Side-chain changes in a minibinder directed at Rpo4

The target is the archaeal DNA-directed RNA polymerase subunit Rpo4.

Target sequence: MAKYLTLAEVKDILREENEKRDLNSLQKSALAHAEEFAKLSAEDSRKLVEELMQLDFVDERHAVKIADILPIHPDQVRVLYTKEKIVLPPEDIKKILDIVAKYI

Starting minibinder sequence: MSAKEILFNVLRHIIDILYRLISELKDSKNKEEREFYKYFREQVVDKLEESLEKAEESDDDEEIEKLFKLVQKGKKKLKKRLKKFKKKR

All structures and binding effects described here are computed predictions, not measurements.

The first design combines I14V+E49I, in binder helices 1 and 2, and predicted binding is essentially unchanged. The smaller valine keeps the contact of I14 with target H33 and also meets target F37, while binder H13 loses its own contact with F37. Isoleucine at position 49 gives up the salt bridge to target K83 and only grazes that residue. The two changes may each be neutral or may offset one another, and the starting sequence remains the working design.

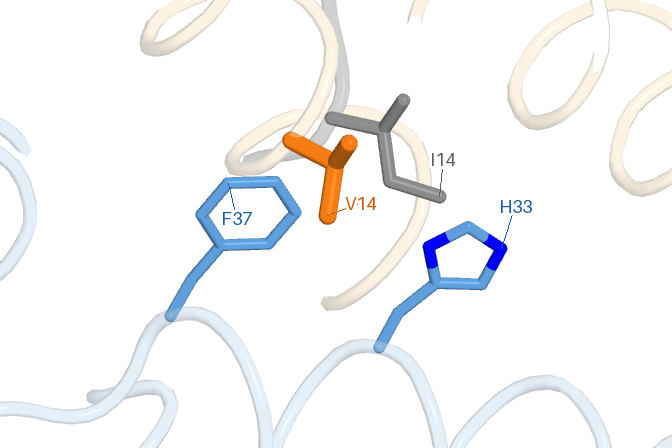
The I14V change with target H33 and F37, showing the old side chain in gray, the new one in orange and target residues in blue. These views use one predicted model apiece and draw its polar contacts as dashes; the text counts only contacts that most of the models share.

E49K alone leaves predicted affinity about the same. Reversing the charge removes the salt bridge and the packing against target K83, and the lysine finds no lasting partner. Small gains and losses of contact appear along the start of the binder. The salt bridge therefore seems dispensable in this background, and the change is not kept.

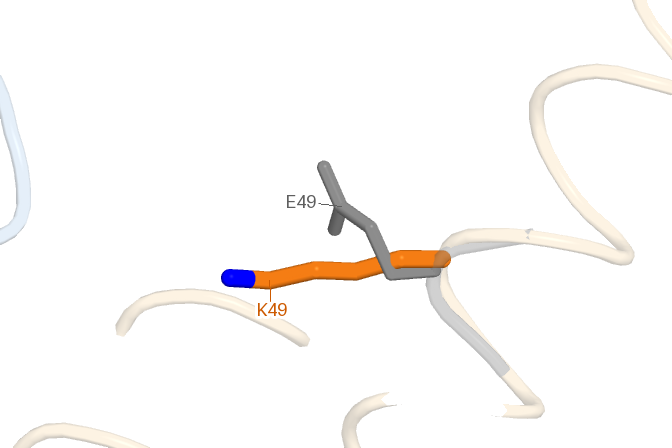
The E49K change, with the old binder overlaid on the new pose and no target residue near enough to draw.

With F68V, in helix 3, predicted binding is neither improved nor reduced. The phenylalanine lies against target L26, S29 and A30, whereas valine hardly reaches S29. The binder shifts, bringing its L7 against target A30 and its H13 into a hydrogen bond with target D68, while some contacts with target Y4 and L5 lapse. This adjustment may compensate for the missing ring. The working design retains F68.

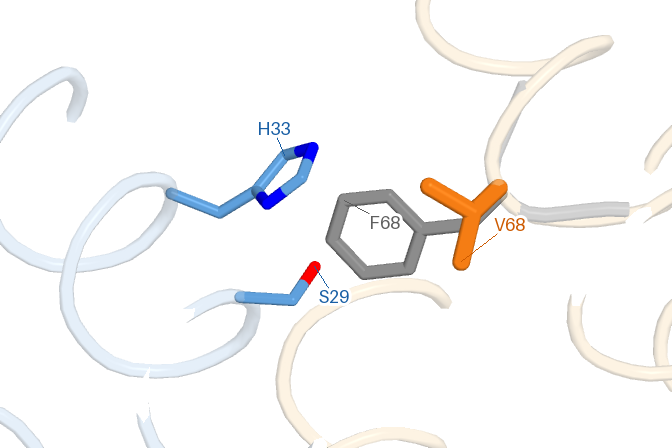
The F68V change with target S29 and H33, the old binder overlaid on the new pose.

E5D, near the start of helix 1, is predicted to improve binding. The glutamate has no consistent target contact, and the shorter aspartate only brushes target A2 and K3. One helical turn away, however, binder N9 gains a hydrogen bond to the backbone of target K3, while further along binder R20 loses contact with target I69. The benefit may thus be indirect, arising from a better fit of the target's N-terminal loop against the helix. E5D enters the working design.

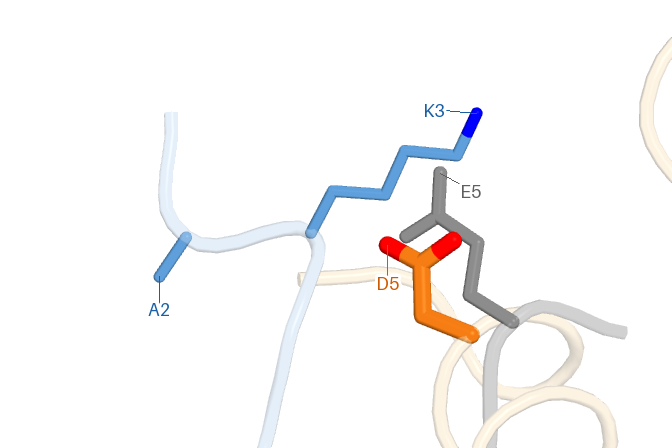
The E5D change with target A2 and K3.

Predicted affinity decreases sharply with V10Y, in helix 1. Binder V10 sits against target A30 and H33, and with tyrosine in its place the complex cannot be modelled with confidence. A likely explanation is that the space between the helices accommodates a compact aliphatic side chain but not a large ring. The change is discarded.

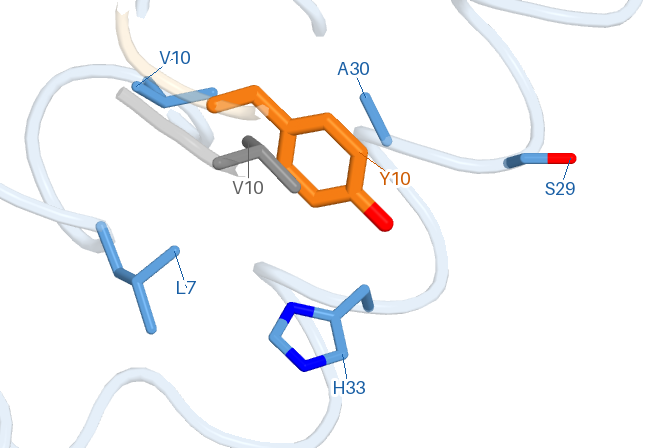
The binder's V10Y change with target L7, V10, S29, A30 and H33.

K75V, in helix 3, is predicted to impair binding. In the working design the lysine makes only marginal contact with target H33, and valine makes none that persists. So small a difference does not fully explain the result, although the reach or positive charge of lysine may matter here. K75 stays.

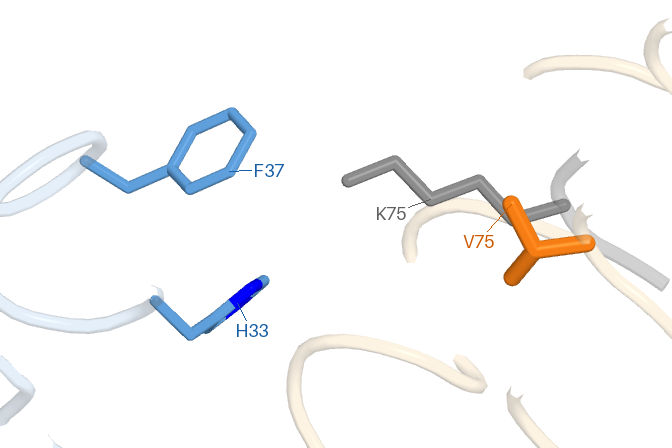
The K75V change with target H33 and F37.

The next design carries F68H, and predicted binding is reduced. Histidine preserves the contact of phenylalanine with target L26 and adds packing and a hydrogen bond at target S29. Several contacts appear elsewhere, but binder E49 loses the salt bridge it makes with target R61 in the working design. Since valine was tolerated here in the starting background, the cost of partly burying a more polar ring may outweigh the new hydrogen bond. The change is not adopted.

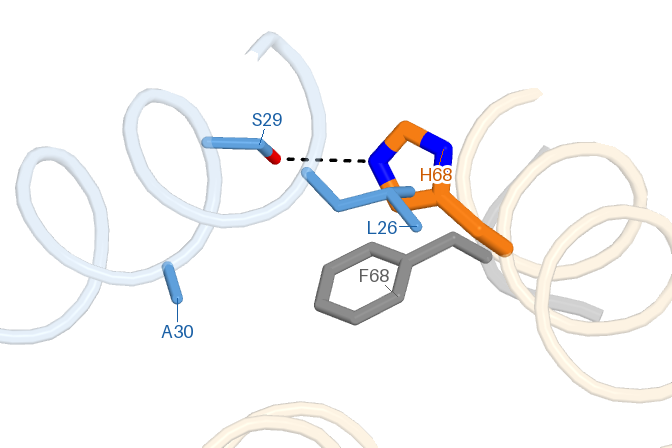
The F68H change with target L26, S29 and A30.

E65D, one turn earlier in helix 3, decreases predicted affinity. Both acidic side chains rest on target L26. Binder V10 and R20 gain contacts with target V10 and I69, respectively, while the bridge from binder E49 to target R61 again disappears. That distant loss may contribute, but the local contacts offer no clear cause. The working design keeps E65.

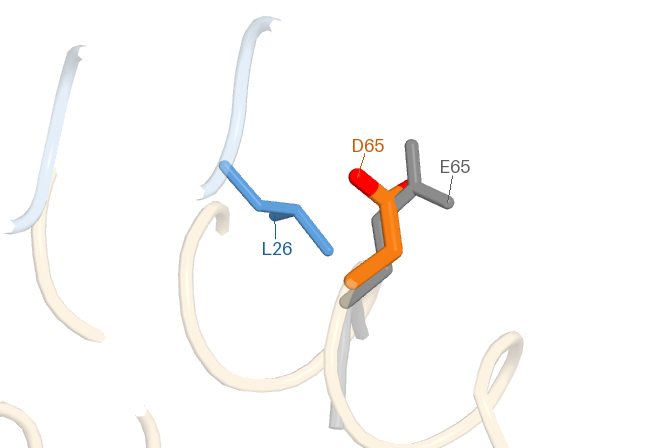
The E65D change with target L26.

N9Y, in helix 1, is predicted to impair binding severely. The asparagine lies against target Y4 and L5 and forms hydrogen bonds to the backbone of target K3 and L5, whereas the tyrosine variant yields no reliable arrangement of the two chains. A small amide can both donate and accept hydrogen bonds close to an exposed backbone, and a bulky ring probably cannot reproduce that geometry. N9 is retained.

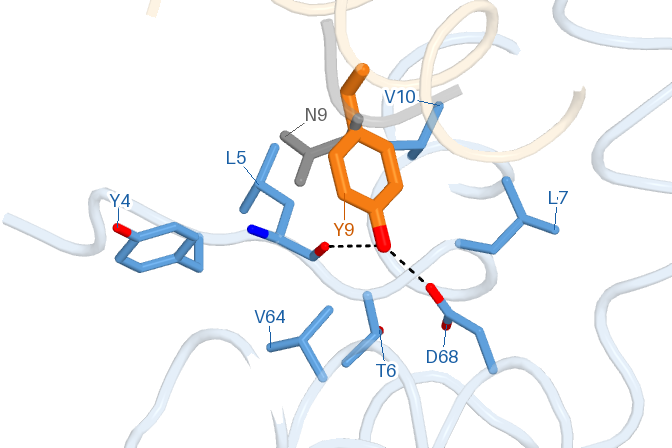
The N9Y change with target Y4, L5, T6, L7, V10, V64 and D68.

Predicted affinity increases with L7Y, also in binder helix 1. Leucine contacts only target L26, whereas tyrosine extends across L26, Q27 and A30. A salt bridge also forms between binder E53 and target K83. Unlike positions 9 and 10, this site appears to have room for an aromatic ring, which covers more of the target helix. L7Y joins E5D in the working design.

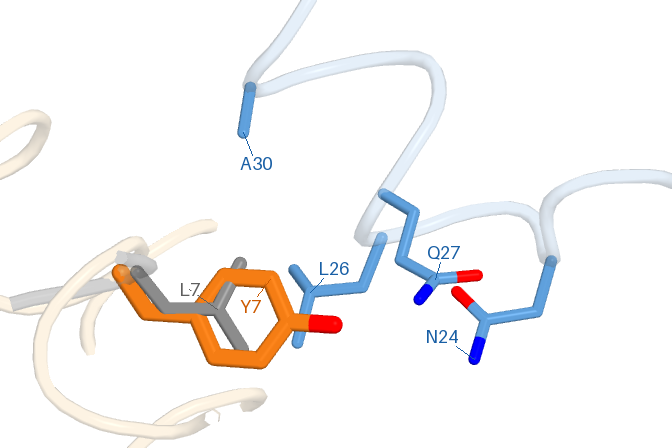
The binder's L7Y change with target N24, L26, Q27 and A30.

For I6M+E53D, in helices 1 and 2, predicted binding is reduced. Methionine keeps the contacts of isoleucine with target I13 and L14 and adds target L5 and V10. The shorter aspartate at position 53, however, no longer bridges to target K83, and binder N9 loses its hydrogen bond to target K3. The polar losses may outweigh the added packing, but the effect cannot be assigned to either change alone. Neither is carried forward.

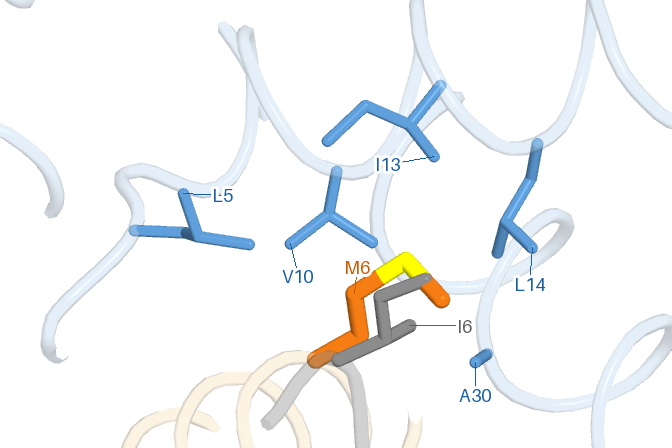
The I6M change with target L5, V10, I13, L14 and A30.

The pair R20V+E49D, also in helices 1 and 2, is predicted to improve binding. Arginine only skims target I69 and V79, while valine settles against I69, a suitable partner for a small hydrophobic group. At position 49, aspartate exchanges the glutamate's salt bridge with target R61 for one with target K83. Binder K75 also gains a bridge to target E36, and binder I6 loses contact with target I13. The separate contributions are unresolved, and both changes enter the working design.

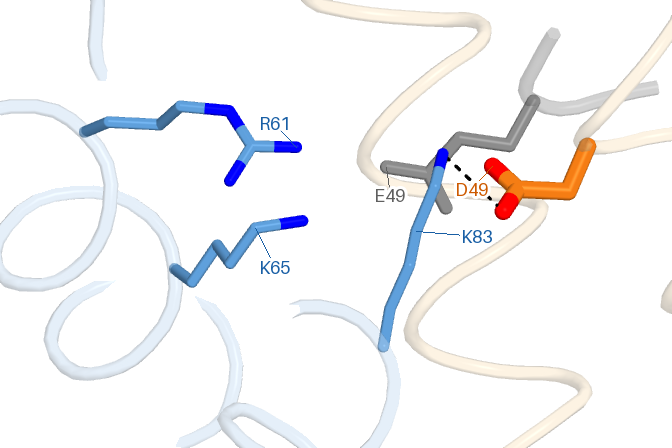
The E49D change with target R61, K65 and K83.

E56F, in helix 2, has no appreciable effect on predicted binding. The glutamate lacks a stable target partner, whereas phenylalanine lies against target M1 and A2. Binder D5 and R12 gain hydrogen bonds to the target backbone, but R12 loses its packing on target Y4, and binder F68 parts from target S29. Contact with a possibly mobile chain end may be worth little, or the gains and losses may cancel. E56 remains.

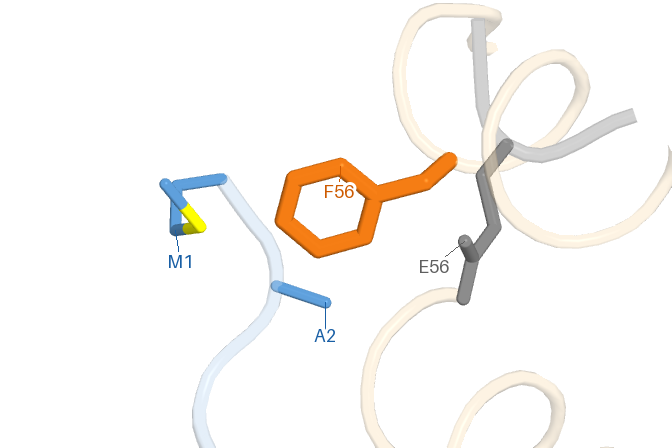
The E56F change with target M1 and A2.

With I6L, predicted affinity decreases. In the working design isoleucine contacts target V10 and L14, while leucine meets target I13 instead. Binder N9 also loses its packing against target Y4, although binder E65 regains target L26. Because the two side chains have the same size and similar hydrophobicity, the result suggests that the branching of isoleucine fits this patch better. The change is dropped.

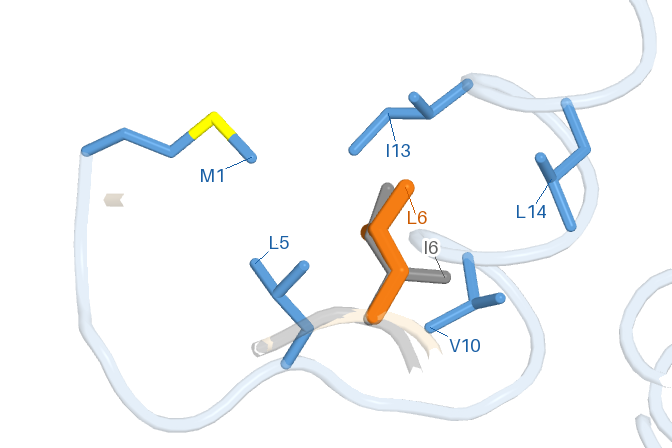
The I6L change with target M1, L5, V10, I13 and L14.

S23L, toward the end of helix 1, increases predicted affinity. Serine scarcely reaches target V79, whereas leucine lies against target D75 and Q76, and binder E56 gains a salt bridge with target R61. Although D75 and Q76 are polar, their aliphatic portions can support a nonpolar side chain, so leucine plausibly extends the packed surface. S23L is added to the working design.

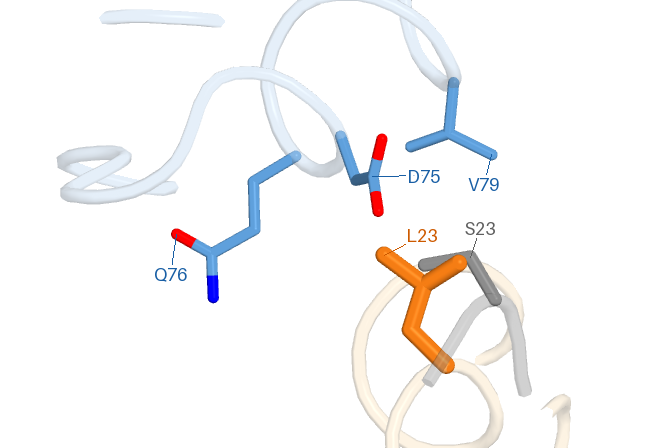
The S23L change with target D75, Q76 and V79.

Predicted binding is effectively unchanged by K29P, in the loop after helix 1. Neither lysine nor proline holds a contact with the target, consistent with a position outside the interface. Binder L23 picks up target V79 without evident benefit, and the change is not kept.

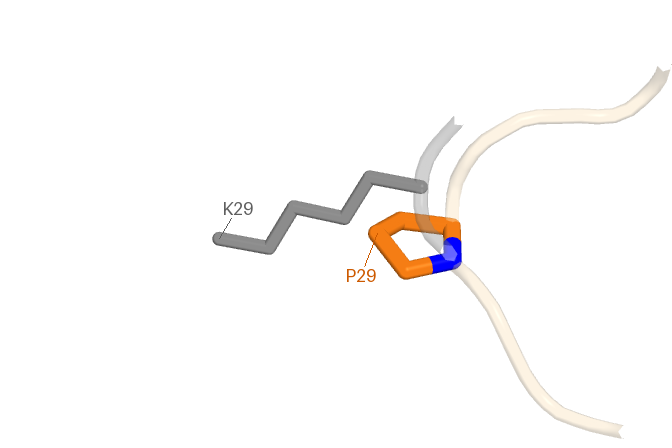
The K29P change, with no target residue near enough to draw.

Y7F leaves predicted affinity at about the same level. Phenylalanine retains the contacts of tyrosine with target L26 and Q27 and also reaches A30, while binder D5 and L23 gain contacts with target K3 and V79, respectively. The ring, more than the hydroxyl, therefore appears responsible for the earlier advantage over leucine. The working design keeps Y7.

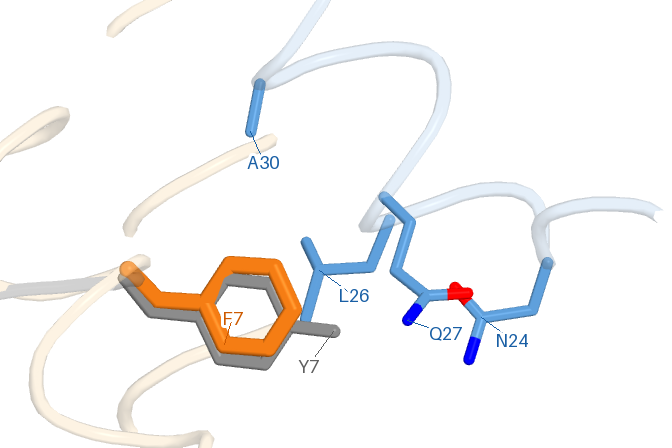
The Y7F change with target N24, L26, Q27 and A30.

The best design overall carries E5D+L7Y+R20V+S23L+E49D. Its predicted binding is greatly improved over that of the starting minibinder, and its interface is modelled with confidence.

Final sequence: MSAKDIYFNVLRHIIDILYVLILELKDSKNKEEREFYKYFREQVVDKLDESLEKAEESDDDEEIEKLFKLVQKGKKKLKKRLKKFKKKR

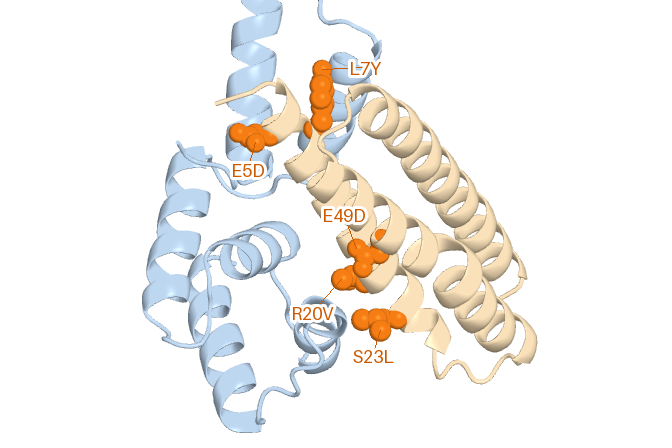
The whole final complex, with the target in pale blue, the binder in pale orange and side chains that differ from the start as orange spheres.

The predictions favor a binder whose first helix carries most of the interface, with side chains closely matched to the available space. They favor isoleucine at position 6 against target L14, an aromatic ring at 7 over target L26 and Q27, asparagine at 9 bonded to the backbone of target K3 and L5, and a compact valine at 10 against target A30 and H33. Aspartate is preferred to glutamate at 5. In the middle of the helix, binder H13, D16 and I17 meet target D68, K65 and F37, respectively, although no alternatives were examined there. Further along, leucine at 23 and valine at 20, the latter assessed only together with E49D, provide hydrophobic packing across target I69, D75 and Q76.

Around this helix, the predictions favor complementary charges, with binder D49 and E53 facing target K83, binder E56 facing target R61, and binder K75 and K79 facing target E36. These pairs need not matter equally, since positions 49 and 56 tolerate loss of the acid in earlier backgrounds. At 68, a nonpolar side chain fares better than histidine. The changes most strongly disfavored are the bulky tyrosines at 9 and 10, and the predictions also argue against leucine at 6, a shorter acid at 65, valine in place of K75 and the combination I6M+E53D.